# Substitutions in a minibinder against a Hymenobacter DUF5103 protein

A phenylalanine on a loop of the target is the landmark of this site, and the starting binder surrounds it with side chains from several directions. The target is a DUF5103 domain-containing protein from Hymenobacter (the sequence may be just one domain of it), and the binder is a 64-residue minibinder. Nothing here has been tested at the bench: all structures and effects on binding are computed predictions.

Target sequence: MKNLLLTLVMAALSLTSFGQKIAAKKNLITVDKQPYASIEYDGVDTYYVSSPQNERLFVVKWLYFNDPAAASATNAGGATSYLQFIFPGSHTLVETATPAPSFTAFPLILARQIYTARLLKNGALDSQAVADFASINGLLYSARRQALDRPIVVPVGSGY

Starting binder: MRKLTKKEIKKIKKKAYGSSPRAFEFFLRKAGYSDEDIEVYMAAFLKVKFEGVDDYFEDDDDDD

The two are predicted to dock like this:
């Protein structure tokens, strides 16, 4: 029957359209069961990203501030968080929003963000991908924090 | 104050791996939980972290 065959083809295409499966066992992150990275959490706010051979590649920090512009009925203080990526080799900082809410363990969420941005190639940082990532995301949160921390007590031009 | 279901506790255990209490509270607020539910969820989260969090989760936990 033509409809049954079409249904089987569509089901088969759906199976082959699987996205990459990202998993974690301890600190080891795998993509489609292949070693991809190691993510070690310090218990506070810092995630150390290494190659599967434990060569340190970069660091991610989960940071917070209060932004009055972000205040709402469900966020009266304007609480804002973001991720700061610290790439030591290129002296590059990149900042992104935190991911959409999920009960998935955060190291897996971070791994998917790293994978989507193509930051790793063959167990090492891809310098072009890091540059592209920096160009797309920038440092908007640090800039906003700095603007909010500008001293109110002194007039413009006092050097504060 | 309501009791959490087994499914909710299981979710909290997964999130307790690799998240600080501050990150978890922020996540709950961003997800739209009420102040009452946040209080209950935070208590359970802290209990799980105090008792010890498994350092691994099997299989594909990134799926939602």
């Amino acid at each position: 029957m033509k409809n049954l065959l079409l249904t089987l083809v569509m089901a088969a295409l759906s199976l082959t359209s699987f996205g990459q499966k990202i998993a974690a066992k301890k600190n080891l992150i795998t993509v489609d069961k292949q070693p991809y990275a190691s993510i070690e959490y310090d218990g506070v706010d810092t995630y150390y990203v290494s190659s599967p051979q434990n060569e340190r590649l970069f660091v991610v920090k989960w940071l917070y501030f209060n932004d009055p512009a972000a205040a709402s009925a469900t966020n009266a203080g304007g609480a804002t968080s973001y991720l700061q990526f610290i790439f030591p080799g290129s002296h590059t900082l990149v900042e992104t929003a935190t991911p959409a809410p999920s009960f998935t363990a955060f190291p897996l969420i971070l791994a998917r963000q790293i994978y989507t941005a193509r930051l790793l190639k063959n167990g090492a940082l891809d310098s072009q991908a890091v540059a592209d990532f920096a160009s797309i995301n920038g440092l908007l949160y640090s800039a906003r924090r700095q603007a909010l921390d500008r001293p109110i007590v002194v007039p413009v031009g006092s050097g504060y | 104050m309501r009791k959490l279901t087994k499914k909710e506790i299981k979710k909290i255990k997964k999130k307790a791996y690799g998240s600080s209490p501050r990150a978890f509270e922020f996540f709950l607020r961003k997800a739209g939980y009420s102040d009452e539910d946040i209080e209950v969820y935070m208590a359970a989260f802290l209990k799980v972290k105090f008792e010890g969090v498994d350092d691994y989760f099997e299989d594909d936990d990134d799926d939602d």

That phenylalanine is the target's Phe103, in a loop running from Pro101 to Ala105. The binder's second helix lies against this loop and against the target's strand residues Trp62, Tyr64 and Ala79 to Ser81, while its acidic tail passes the target's Lys25 and Lys26. Every substitution is made in the binder, and each variant is compared with the template, meaning the best design up to that point.

## Lys15Asp, Phe26Tyr and Tyr33Phe

Lys15, in the binder's first helix, hydrogen bonds to the backbone of the target's Ser102 and Thr104 and leans on Phe103. Phe26, in the second helix, covers the target's Tyr64, Ala79, Thr80 and Ser81, and the loop residue Tyr33 touches Phe103.

The variant ranks far worse, and no reliable complex emerges for reading new contacts. Aspartate is short and cannot donate hydrogen bonds as lysine does, which makes it a plausible culprit, but the three substitutions cannot be separated.

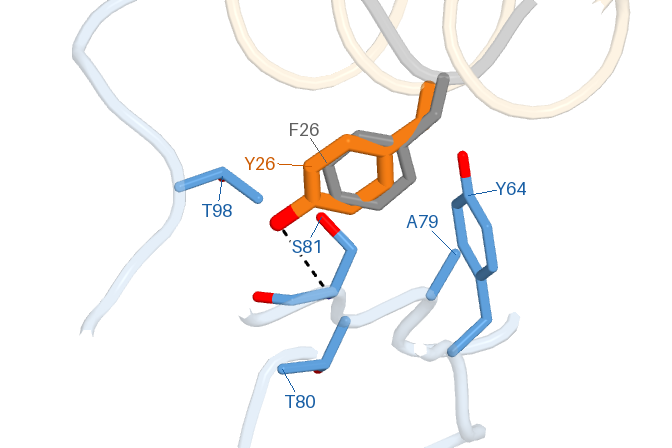
Phe26Tyr beside the target's Tyr64 and Ala79 to Ser81, with the old side chain gray, the new one orange and target residues blue. Only one of the repeated predictions is pictured each time, with dashes for its possible hydrogen bonds; the text follows the consensus of the predictions, so the two can differ.

## Lys30Tyr

From the second helix, the binder's Lys30 hydrogen bonds to the target's Thr98 and the backbone of Pro99, and rests against Pro101.

With tyrosine here the design ranks about the same, so the template stays. Tyr30 keeps the Pro101 contact and gives up the hydrogen bonds. Either those bonds matter little, or an aromatic ring against proline makes up for them.

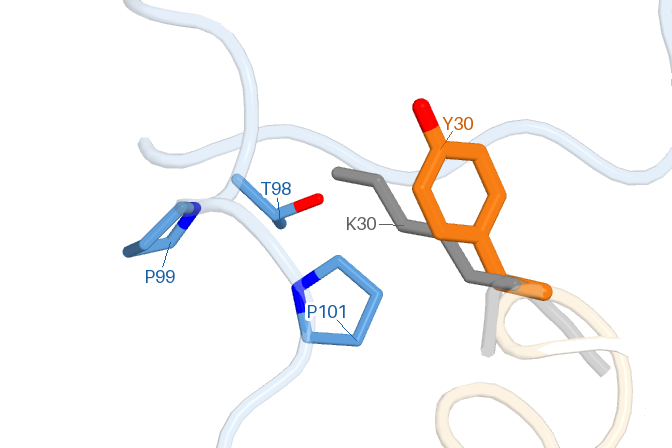
Lys30Tyr with the target's Thr98, Pro99 and Pro101.

## Lys30Trp

The same lysine, with its bonds to Thr98 and Pro99 and its contact with Pro101, now becomes tryptophan.

This one ranks worse. Trp30 lies against the target's Thr98 and Pro101, and the binder's tail gains contact with Ile22, but the backbone of the binder's Ala23 loses its hydrogen bond to the target's Tyr64. Tyrosine also forfeits the lysine's bonds without penalty, so the likelier problem is that the larger indole nudges the helix.

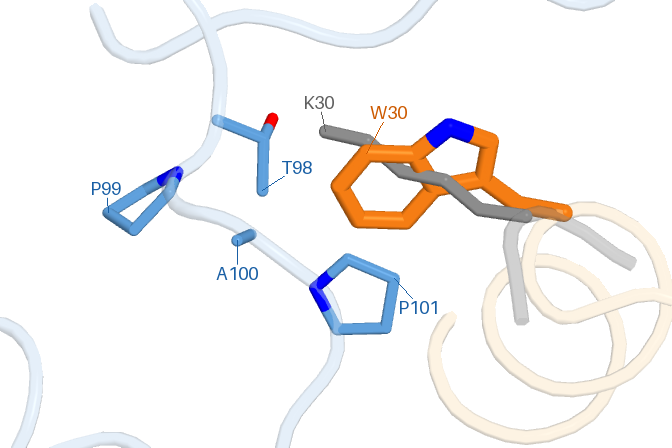
Lys30Trp alongside the target's Thr98 to Pro101.

## Tyr17His, Ser20Ala and Ala23Gly

In the loop after the first helix, the binder's Tyr17 touches the target's Pro107 and hydrogen bonds to the Lys26 backbone, while the backbone of Ser20 bonds to the target's Tyr41. The binder's Ala23 sits against Trp62 and bonds through its backbone to Tyr64.

Together these rank far worse, with no trustworthy pose. Glycine removes the methyl group facing Trp62 and tends to weaken helices, and histidine offers less nonpolar surface than tyrosine. Either could contribute.

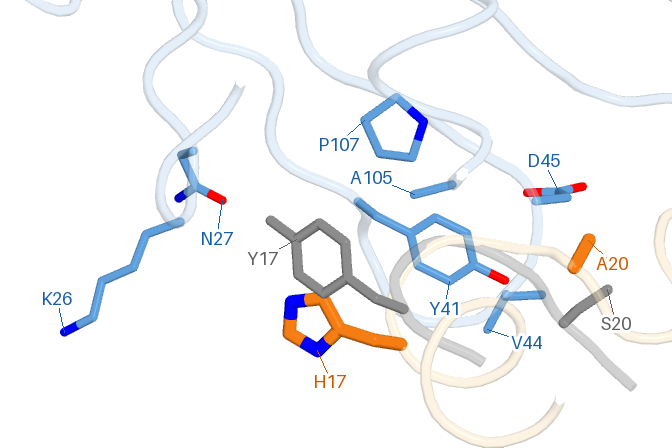
Ser20Ala and Tyr17His near the target's Lys26, Tyr41, Val44 and Pro107.

## Lys15Leu

The binder's Lys15 does two jobs: its chain lies on the target's Phe103, and its amino group bonds to the backbone of Ser102 and Thr104.

Leucine ranks worse. It still touches Phe103 but cannot make the hydrogen bonds, and the binder's Lys30 also loses its bond to Pro99. This single substitution suggests that nonpolar contact is not enough here, and that the target loop favors a donor able to reach its carbonyls.

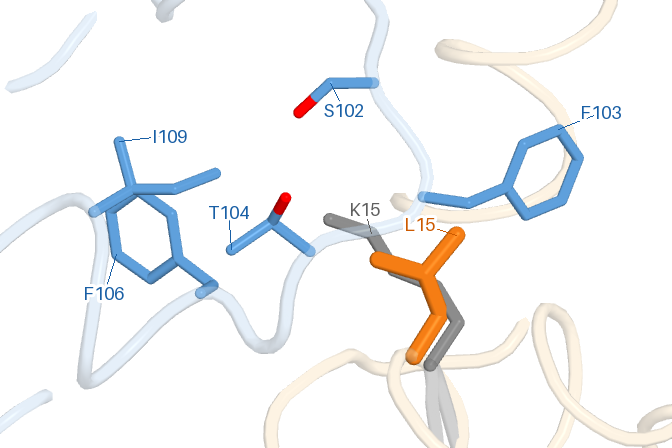
Lys15Leu next to the target's Ser102, Phe103 and Thr104.

## Asp59Glu

Asp59, in the binder's tail, only grazes the target's Ala23 and Ala24.

The variant ranks better and becomes the template. Glu59 forms a salt bridge with the target's Arg112, lies against Ile22 and pairs backbone to backbone with it. The binder's Asp55 also gains a salt bridge to Lys25, although Lys30 lets go of the Thr98 and Pro99 backbone. The extra methylene probably helps the tail settle along the target's strand with its acid near the arginine.

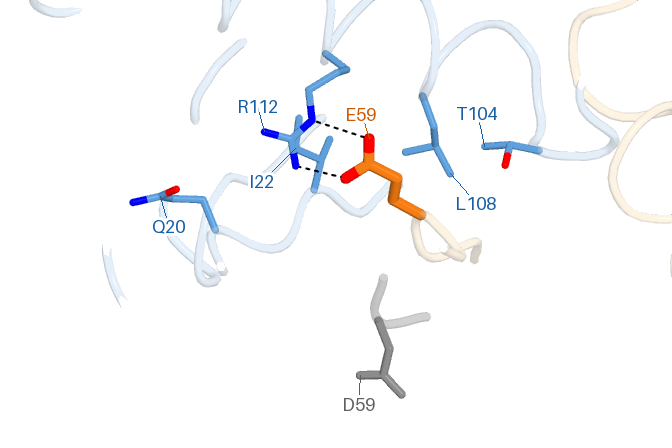
Asp59Glu with the target's Ile22, Leu108 and Arg112, the old binder superimposed on the new pose.

## Phe57Tyr

In the new template, the binder's Phe57 pairs through its backbone with the target's Ala24.

Adding a hydroxyl leaves the ranking essentially unchanged, and phenylalanine stays. Tyr57 makes the same backbone bond, as expected for an interaction that does not involve the ring.

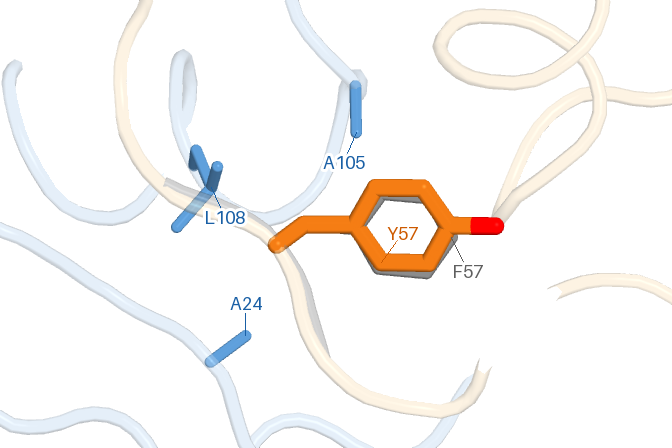
Phe57Tyr near the target's Ala24, Ala105 and Leu108.

## Lys14Arg, Tyr17Phe and Tyr56Glu

The binder's Lys14, in the first helix, just brushes the target's Phe103 and Ala105. Tyr17 bonds to the Lys26 backbone and touches Ala105 and Pro107, and Tyr56 in the tail lies on the target's Ala23 and Lys25.

This combination ranks better, and all three substitutions are carried forward. Arg14 hydrogen bonds to the Phe103 backbone. Phe17 loses the hydroxyl's bond but adds Ala24 to its nonpolar neighbors, which plausibly suits a plain ring. Glu56 rests against Lys25, a sensible charge match, though no salt bridge appears and Asp55 loses its own. The gain belongs to the set as a whole.

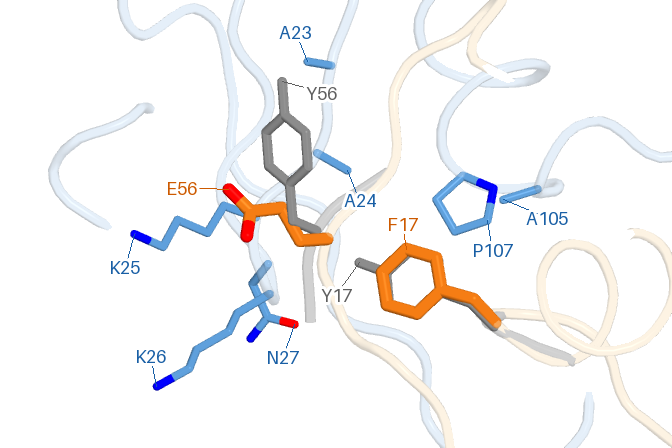
Tyr17Phe and Tyr56Glu with the target's Ala23 to Lys26, Ala105 and Pro107.

## Lys11Arg

Lys11, in the binder's first helix, lies against the target's Phe103.

Arginine ranks level with the template and is not kept. It touches Phe103 too, so either long side chain seems to serve. The binder's Arg14 loses its hydrogen bond at no evident cost, which hints that this bond is not the main source of the previous gain.

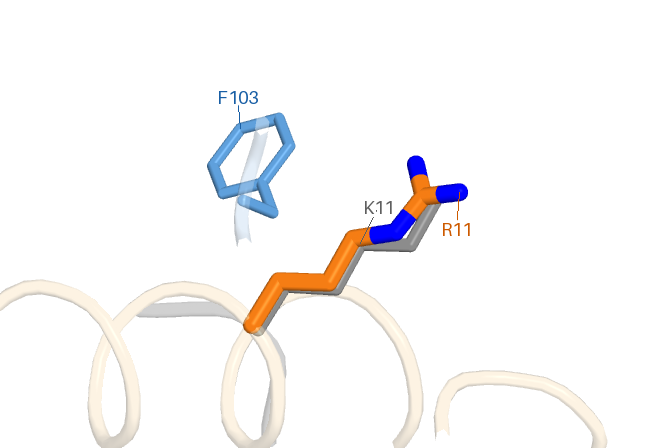
Lys11Arg beside the target's Phe103.

## Phe17Tyr, Arg22Trp and Phe27Glu

The binder's Phe17 contacts the target's Ala24, Ala105 and Pro107. In the second helix, Arg22 leans on Tyr64, and Phe27 covers Pro101, Ser102 and Phe103.

The result ranks worse. Tyr17 regains its bond to Lys26 but leaves both alanines, and Trp22 still touches Tyr64. Glu27 contacts Trp62 and Pro101 but no longer Phe103, while the binder's Ala23 and Phe26 both lose interactions with Tyr64. A charge in such nonpolar surroundings is a reasonable suspect, though the other substitutions may share the cost.

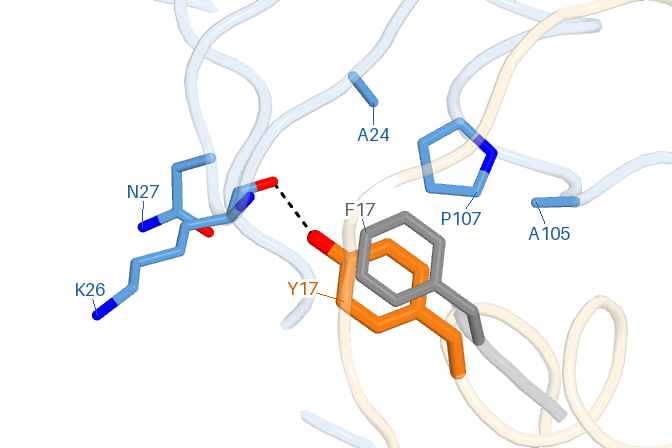
Phe17Tyr among the target's Ala24, Lys26, Ala105 and Pro107.

## Phe24Asp, Phe27Tyr and Phe57His

The binder's Phe24 and Phe27 both press on the target's Phe103 from the second helix, with Phe27 also reaching Pro101 and Ser102. Phe57 makes its backbone bond to Ala24.

The variant ranks far worse and cannot be placed on the target with confidence. All three substitutions add polarity. Aspartate at 24 looks the most disruptive, since it would put a carboxylate where a ring shelters Phe103, but that is an inference from chemistry.

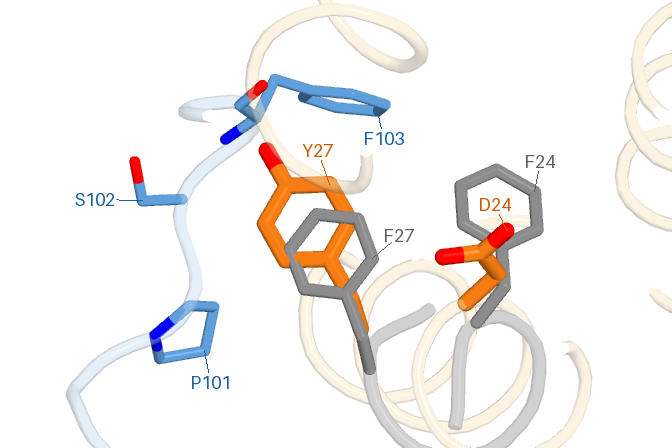
Phe27Tyr and Phe24Asp by the target's Pro101 to Phe103, with the variant overlaid on the template's pose.

## Phe27Ser, Glu56Ile and Glu59Ala

Here the binder's Phe27 starts out against the target's Pro101 to Phe103, and Glu56 against Lys25. Glu59 holds Ile22 and forms the salt bridge with Arg112.

These changes rank far worse, again without a dependable pose. Serine is probably too small to cover the loop, and the tail loses two acids that face basic target residues. With both regions altered, the loss cannot be assigned to either.

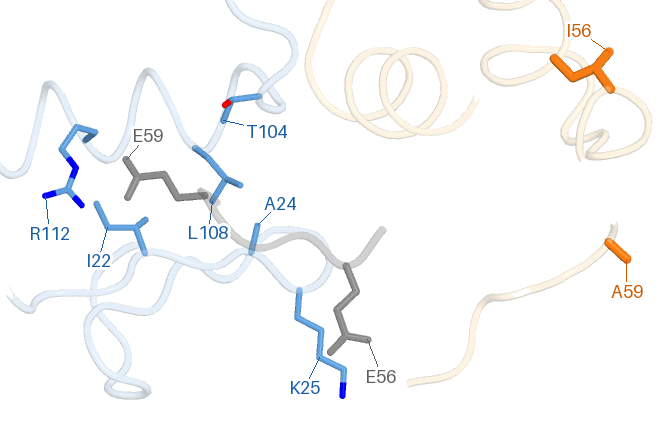
Glu59Ala and Glu56Ile near the target's Ile22, Lys25 and Arg112, with the variant overlaid on the template's pose.

## Phe27Met and Glu58Thr

The binder's Phe27 spans the target's Pro101, Ser102 and Phe103, whereas Glu58 in the tail makes only glancing contact with Ile22, Ala23 and Leu108.

The pair ranks better and forms the new template. Met27 keeps Pro101 and Phe103, and the binder's Lys15 now rests on Ser102. Thr58 settles against the target's Ala23, although Asp55 releases Lys26. Flexible, nonpolar methionine may fit the loop more easily than a ring, and β-branched threonine suits an extended chain beside a strand. Either or both could explain the gain.

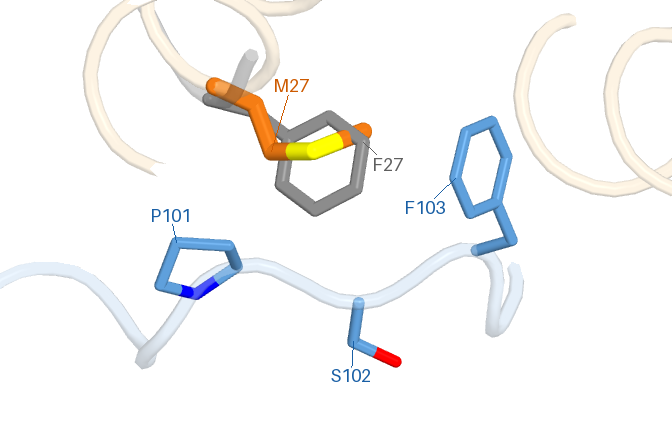
Phe27Met against the target's Pro101, Ser102 and Phe103.

## Lys15Glu and Phe26Tyr

The binder's Lys15 bonds to the backbone of the target's Ser102 and Thr104 while touching Ser102 and Phe103. Phe26 lies across Tyr64 and Ala79 to Ser81.

This variant ranks far worse. Glu15 retains Phe103 and a backbone bond to Thr104 but loses Ser102. Tyr26 keeps the phenylalanine's contacts and adds a bond to the Ser81 backbone. Charge reversal at 15 is the likelier cause, since every replacement of that lysine fares poorly. However, Tyr26 appears only alongside an acid at 15, so its own effect is unknown.

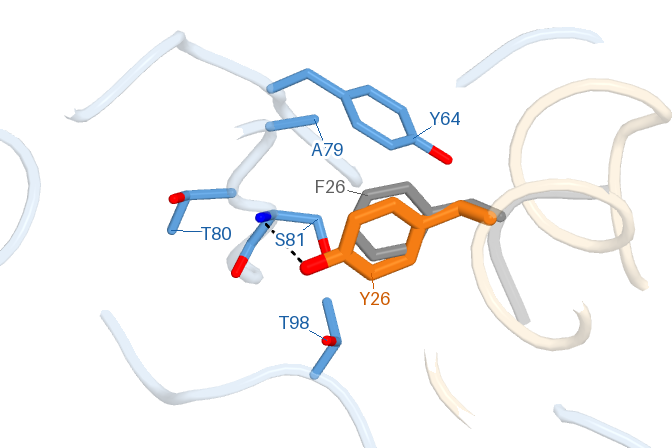
Phe26Tyr with the target's Tyr64, Ala79, Thr80 and Ser81.

## Ala31Asp

Ala31, near the end of the binder's second helix, touches the target's Pro101.

The ranking hardly moves, and the template keeps alanine. Asp31 touches the same proline, perhaps with its carboxylate turned toward solvent.

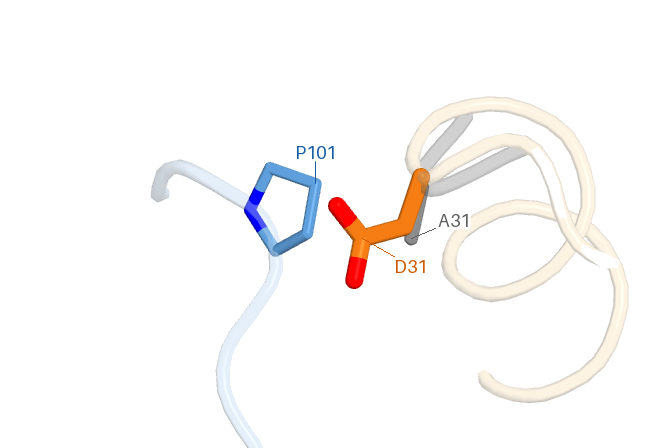
Ala31Asp next to the target's Pro101.

## Met27Phe and Glu59Asp

The binder's Met27 contacts the target's Pro101 and Phe103, and Glu59 pairs with Ile22 and forms its salt bridge to Arg112.

Restoring both starting residues ranks worse. Phe27 regains Ser102 as Lys15 loses its packing there. Asp59 keeps the Ile22 pairing and the salt bridge, and even adds a hydrogen bond to the Ile22 backbone. The contacts therefore do not explain the drop, and they show that glutamate is not strictly needed to reach Arg112.

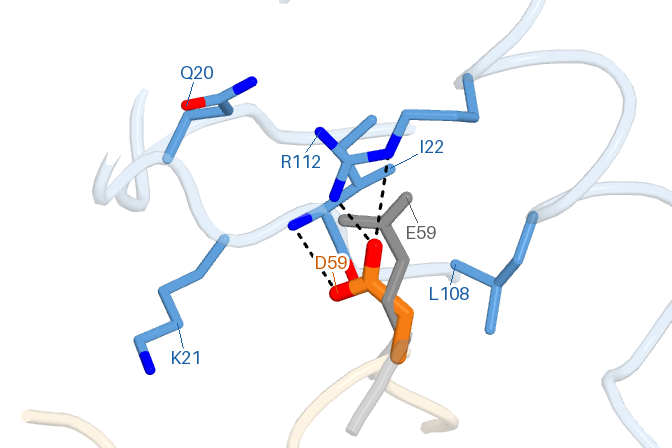
Glu59Asp with the target's Ile22, Leu108 and Arg112.

## The resulting design

The best design carries Lys14Arg, Tyr17Phe, Phe27Met, Tyr56Glu, Glu58Thr and Asp59Glu. It ranks far better than the start, and its interface is predicted with confidence.

Final binder: MRKLTKKEIKKIKRKAFGSSPRAFEFMLRKAGYSDEDIEVYMAAFLKVKFEGVDDEFTEDDDDD

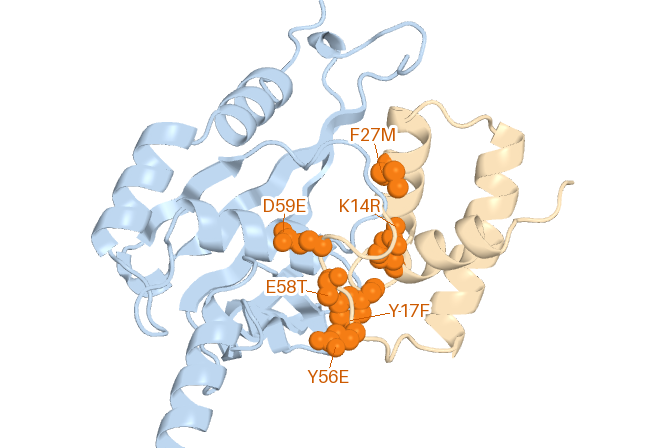
The whole final complex, with the target pale blue, the binder pale orange and side chains that differ from the start as orange spheres.

## What this target wants from a binder

The predictions favor a largely nonpolar enclosure for the target's Phe103, supplied here by the binder's Phe24, Met27, Leu28, Tyr33 and Tyr41, with lysine or arginine at 11. At binder position 15 they favor lysine, which can donate hydrogen bonds to the loop's backbone. The best design also puts Phe17 against the target's Ala24, Ala105 and Pro107, Ala23 against Trp62, and Phe26 over Tyr64, though none of these is tested alone.

Along the target's Ile22 to Lys25, the predictions favor a tail that pairs backbone to backbone through binder positions 57 and 59. Glutamate at 59, facing Arg112, is the only improvement isolated by a single substitution; Glu56 and Thr58 arrive with other changes. The binder tolerates tyrosine at 30 or 57 and aspartate at 31.

Leucine at 15 and tryptophan at 30 are each predicted to hurt. Acids at 15, polar or charged residues at 24 and 27, glycine at 23 and removal of the acids at 56 and 59 also look best avoided, although that evidence comes from combined substitutions.